User: The target is 3-deoxy-D-manno-octulosonic acid transferase from Gammaproteobacteria.

Target sequence: METELWPNLIAALHKRKIPLVIANARLSARSAAGYAKLGKFVRRLLRRITLIAAQNEEDGARFVALGAKNNQVTVTGSLKFDIL

Starting antibody Fv, with heavy (HC) and light (LC) chains each numbered sequentially: VH: EVQLVESGPALVKPTQTLTLTCSFSGFSLDDSDSYLSWIRQPPGKALEWLALIIPGVNSDYITYSSSLKTRLTISKDTSKSQVVLTMTNMDPVDTATYYCARDLNPDGPNGFYFDLWGRGTLVTVSS VL: QPVLTQPPSASGTPGQRVTISCSGSSSNPFDLDVSWYQQVPGTAPKLLIYGDDERPSGVPDRFSGSKSATSASLAISGLQSEDEADYYCAALDIGPSLIDVFGGGTKLTVL

Reply: All structures and binding effects here are computed, not measured.

User: What does HC Asn105Gln + LC Asp31Tyr do?

Reply: HC Asn105, in CDR-H3, hydrogen-bonds to target Arg43 and Arg47, while LC Asp31, in CDR-L1, grazes target Ala33, Ala36 and Lys37. The mutant ranks lower than the starting design, which remains the current lead. No reliable structure emerges to explain why.

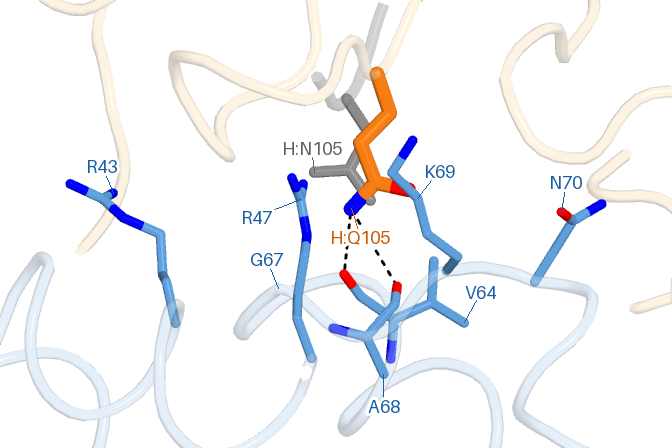
HC Asn105Gln near target Arg43 and Arg47, with the old side chain gray, the new orange and target residues blue. In every panel, a dashed line is a polar contact in that particular model; only those that persist from model to model count as bonds in the text.

User: And HC Asp107Glu + HC Gly108Glu + LC Asp31Gln?

Reply: HC Asp107 forms a salt bridge with target Arg47, HC Gly108 brushes target Lys40 and Arg43, and LC Asp31 has only glancing contacts. This mutant is predicted to bind far more weakly. Its pose is uncertain, but the loop may not accommodate larger side chains, even acidic ones facing basic residues.

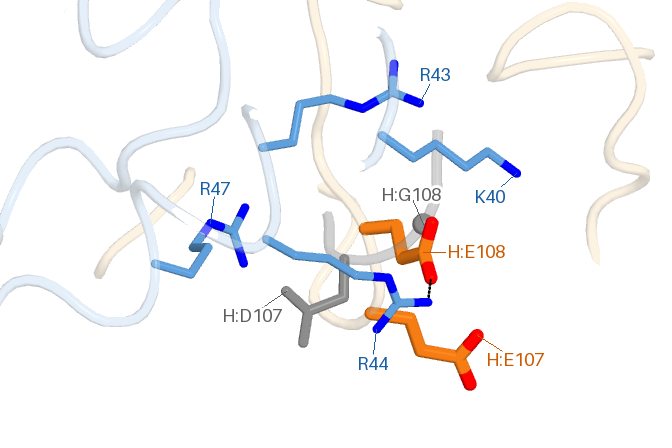
HC Asp107Glu + HC Gly108Glu near target Lys40, Arg43 and Arg47.

User: What about HC Val57Ile + LC Pro96Glu?

Reply: HC Val57, in CDR-H2, rests against target Asn71 and Thr74. In CDR-L3, the LC Pro96 backbone hydrogen-bonds to target Arg62. The pair is predicted to stabilize the complex and becomes the current lead. HC Ile57 also reaches target Val73, and LC Glu96 keeps the backbone bond. Fuller packing or negative charge near the arginine could be responsible.

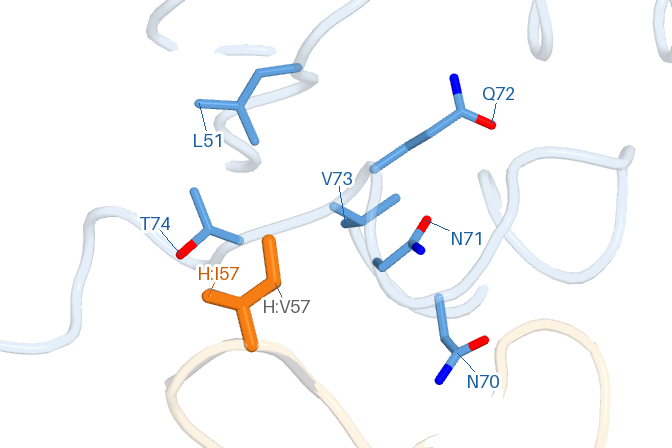
HC Val57Ile beside target Asn71, Val73 and Thr74.

User: How does HC Leu29Phe + HC Asn58Lys + HC Phe112Arg fare?

Reply: HC Leu29 skims target Asn70, HC Asn58 hydrogen-bonds to target Thr74, and HC Phe112 covers target Val64 and Ala65. The mutant ranks far lower, with no dependable pose. Placing a charge on that nonpolar patch is a plausible cause, though it is not isolated.

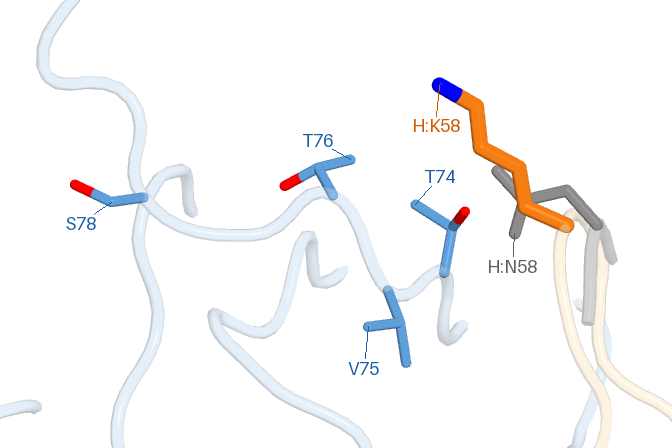
HC Asn58Lys near target Thr74 and Val75.

User: What happens with HC Tyr61Leu + HC Pro106Ile + HC Phe112Ile?

Reply: HC Tyr61 lies against target Glu57 and Ala61, the HC Pro106 backbone bonds to target Arg43, and HC Phe112 meets target Val64 and Ala65. The combination is predicted to destabilize the complex greatly. HC Leu61 contacts target Gly60, Ala61 and Val73, but neither isoleucine holds a steady contact, and HC Asp33 loses its salt bridge to target Arg47. The branched replacements may unsettle CDR-H3.

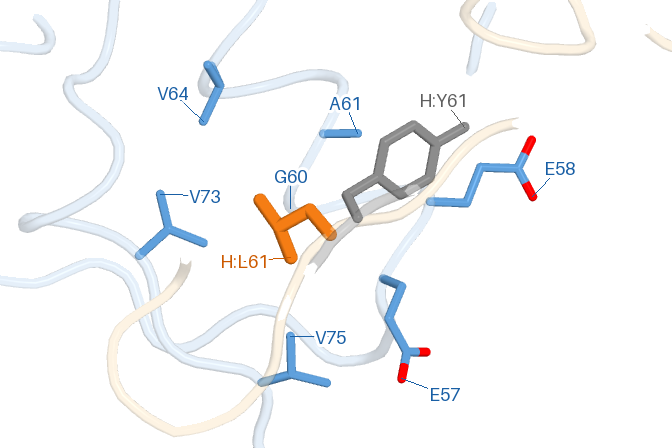
HC Tyr61Leu near target Glu57, Gly60, Ala61 and Val73.

User: And LC Asp31Trp alone?

Reply: The aspartate lightly touches target Ala33, Ala36 and Lys37. Tryptophan is predicted to diminish binding sharply, and its placement is unresolved. Since the mutants carrying tyrosine or glutamine here also rank lower, a small acidic residue probably suits this spot beside the lysine.

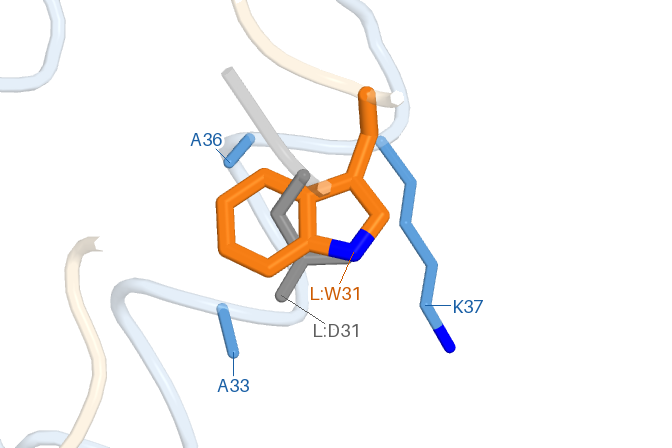
LC Asp31Trp beside target Ala33, Ala36 and Lys37.

User: What about HC Ser34Val + HC Asn58Arg + HC Pro109Thr?

Reply: HC Ser34, in CDR-H1, has no stable target contact. HC Asn58 hydrogen-bonds to target Thr74, and the HC Pro109 backbone to target Arg43. The mutant is predicted to bind more tightly and becomes the current lead. HC Val34 still makes no steady contact, HC Arg58 only skims target Thr74 through Thr76, and HC Thr109 keeps the backbone bond. These contacts do not explain the gain.

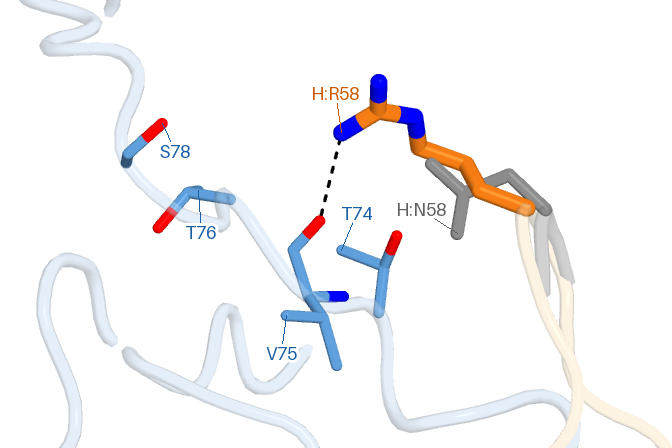
HC Asn58Arg near target Thr74, Val75 and Thr76.

User: How does HC Asp33Gly + HC Asn105Gln compare?

Reply: HC Asp33 pairs with target Arg47 and bonds through its backbone to target Asn70. HC Asn105 bonds to target Arg43 and Arg47 and the backbone of target Val64 and Ala68. The mutant ranks lower. Both positions lose their arginine interactions while keeping the others, suggesting that holding these arginines matters.

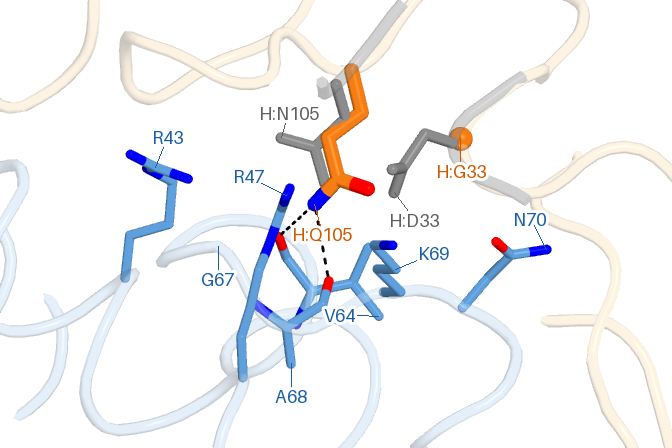
HC Asp33Gly + HC Asn105Gln near target Arg43, Arg47 and Asn70.

User: What does HC Pro55Ala do?

Reply: This CDR-H2 proline hydrogen-bonds through its backbone to target Asn70. Alanine is predicted to destabilize the complex. That bond survives, but HC Asn105 loses target Ala68 and LC Leu32 loses target Ala36. Proline's rigidity may help position the wider interface.

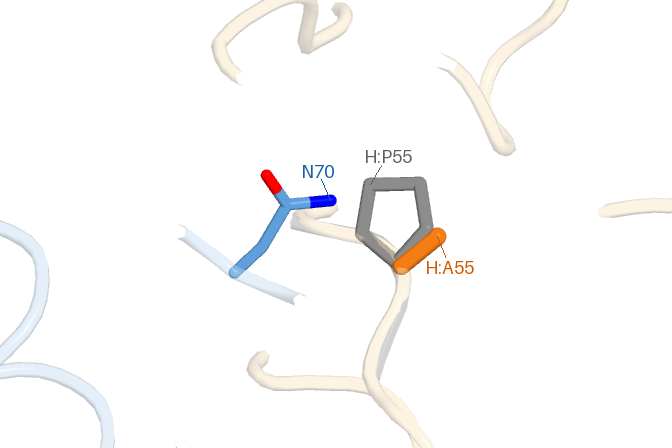
HC Pro55Ala beside target Asn70.

User: And HC Ser32Ala + HC Asn105Gln?

Reply: HC Ser32 grazes target Lys69 through Asn71, while HC Asn105 links target Arg43, Arg47, Val64 and Ala68. The pair is predicted to bind more weakly. HC Ala32 settles against target Lys69, and HC Gln105 bonds to target Arg47, Val64 and Ala65 but misses Arg43. Every mutant with this glutamine ranks lower, so its extra methylene may misalign the network.

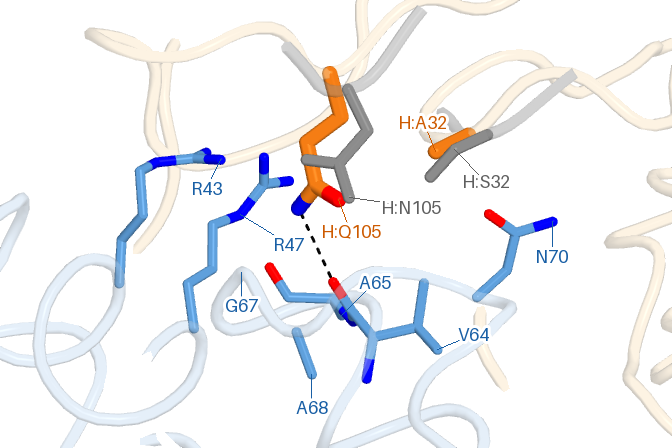
HC Ser32Ala + HC Asn105Gln near target Arg43, Arg47, Val64 and Asn70.

User: What about HC Gly56Phe?

Reply: This CDR-H2 glycine has no lasting target contact. The mutation is predicted to boost binding and joins the current lead. The ring packs against target Glu57, Gly60, Ala61, Val73 and Val75, and HC Ile57 gains a backbone-to-backbone hydrogen bond with target Val73. Filling this largely nonpolar space between helix and strand likely outweighs the contacts that HC Ile54 and HC Tyr61 give up.

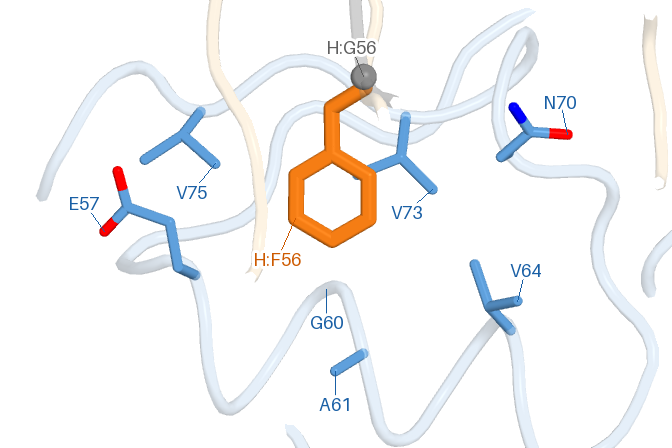
HC Gly56Phe among target Glu57, Gly60, Ala61, Val73 and Val75.

User: How does HC Arg58Lys + HC Asp107Ser fare?

Reply: HC Arg58 brushes target Thr74, and HC Asp107 both packs and pairs with target Arg47. The mutant ranks about the same, so the current lead stays. Lysine remains peripheral, and serine keeps the packing without the salt bridge. That bridge may be dispensable, unless the lysine offsets its loss.

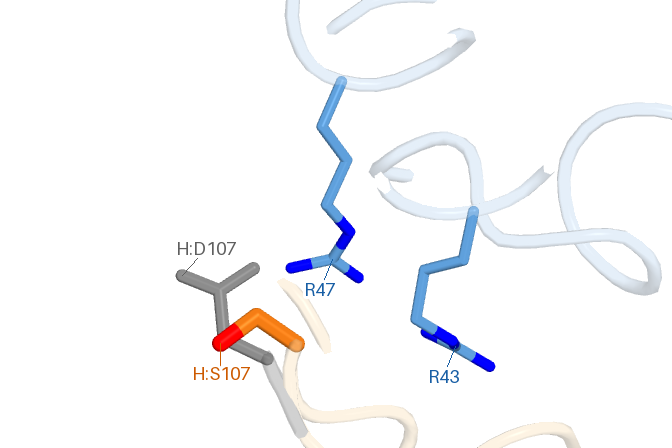
HC Asp107Ser near target Arg43 and Arg47.

User: What happens with HC Phe56Gly + HC Arg58Asn + HC Asn110Pro?

Reply: HC Phe56 sits between the target's helix and strand, HC Arg58 grazes target Thr74, and HC Asn110 rests on target Gly39. The set is predicted to diminish binding. HC Asn58 bonds to target Thr74 and Val75, and HC Pro110 adds target Val42 and Leu66, but HC Gly56 merely skims target Asn70. Losing the ring probably contributes, although the HC Ile57 backbone bond and HC Asp107 salt bridge also disappear.

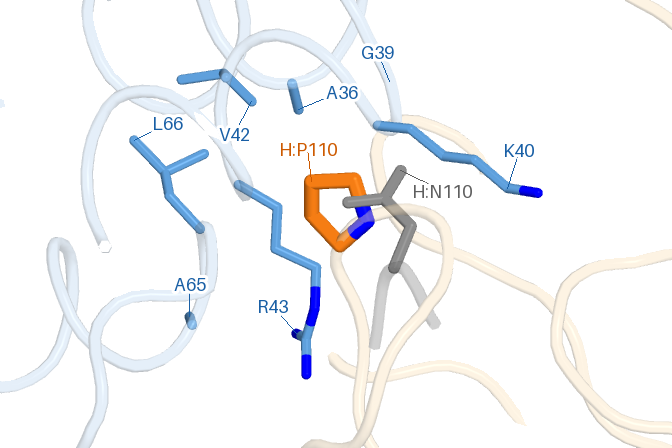
HC Asn110Pro near target Gly39, Val42 and Leu66.

User: And LC Leu98Phe?

Reply: This CDR-L3 leucine lies against target Ala61 and Ala65. The mutant ranks lower. Phenylalanine keeps both contacts, but LC Ile94 trades target Arg62 and Ala65 for Ala32, and LC Gly95 loses its backbone bond to target Arg62. The larger ring seemingly displaces its own loop.

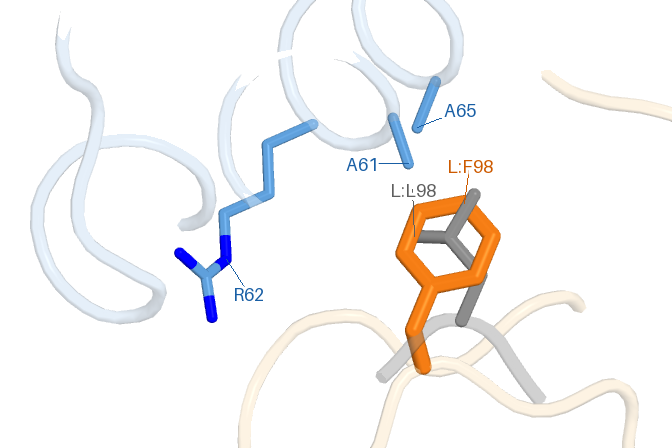
LC Leu98Phe beside target Ala61, Arg62 and Ala65.

User: What does HC Asn105Trp + LC Glu96Arg do?

Reply: HC Asn105 hydrogen-bonds to target Arg43, Arg47 and Val64, and the LC Glu96 backbone to target Arg62. The mutant is predicted to bind far more weakly. Tryptophan replaces its position's hydrogen bonds with packing against target Arg43 and Val64 through Gly67, and HC Phe112 loses target Ala65. LC Arg96 keeps the backbone bond. Both the lost polar network and repulsion from target Arg62 may contribute.

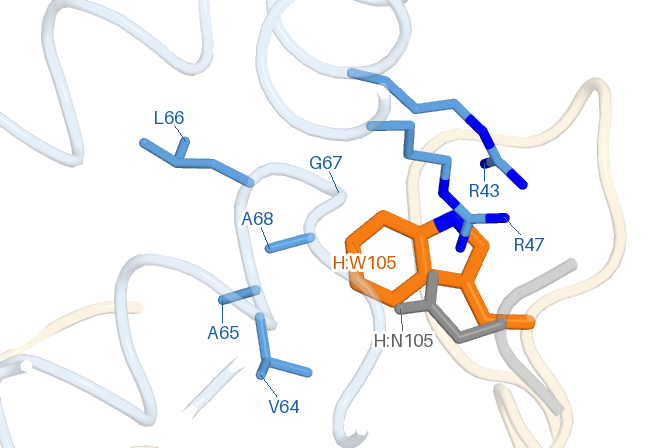
HC Asn105Trp near target Arg43, Arg47, Val64 and Ala65.

User: Which design ranks highest overall, and what does this target want?

Reply: The best carries HC Ser34Val + HC Gly56Phe + HC Val57Ile + HC Asn58Arg + HC Pro109Thr + LC Pro96Glu. It ranks far higher than the start, with a confidently predicted interface.

Final sequence: VH: EVQLVESGPALVKPTQTLTLTCSFSGFSLDDSDVYLSWIRQPPGKALEWLALIIPFIRSDYITYSSSLKTRLTISKDTSKSQVVLTMTNMDPVDTATYYCARDLNPDGTNGFYFDLWGRGTLVTVSS VL: QPVLTQPPSASGTPGQRVTISCSGSSSNPFDLDVSWYQQVPGTAPKLLIYGDDERPSGVPDRFSGSKSATSASLAISGLQSEDEADYYCAALDIGESLIDVFGGGTKLTVL

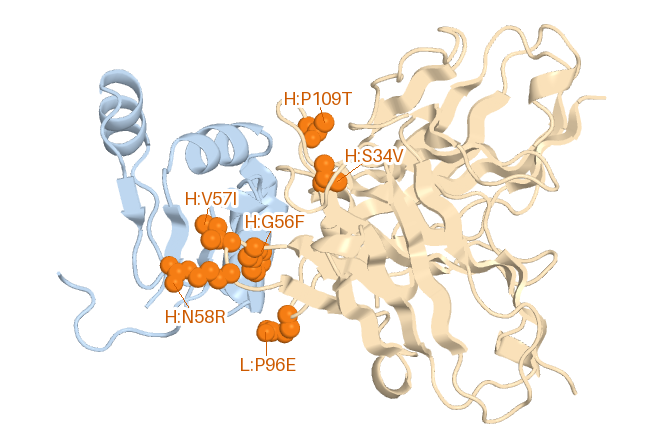
The final complex, with the target pale blue, the binder pale orange and side chains that differ from the start as orange spheres.

The predictions favor nonpolar packing across the target's helix and adjoining strand: phenylalanine at HC 56, the only gain isolated to one mutation, alongside HC Ile57 and probably aromatics at HC 61 and HC 112. Around target Arg43 and Arg47, they favor compact polar residues, namely HC Asn105 and probably HC Asp33, supported by CDR-H3 backbone bonds. HC 58 and HC 107 appear more tolerant.

They also favor a rigid HC Pro55, a small acid at LC 31, which pairs with target Lys37 in the final model, and possibly an acid at LC 96 near target Arg62. They disfavor added bulk at LC 31 and LC 98 and, judging only from combined mutations, larger residues at HC 105, glutamates at HC 107 and HC 108 together, and replacing the ring at HC 112.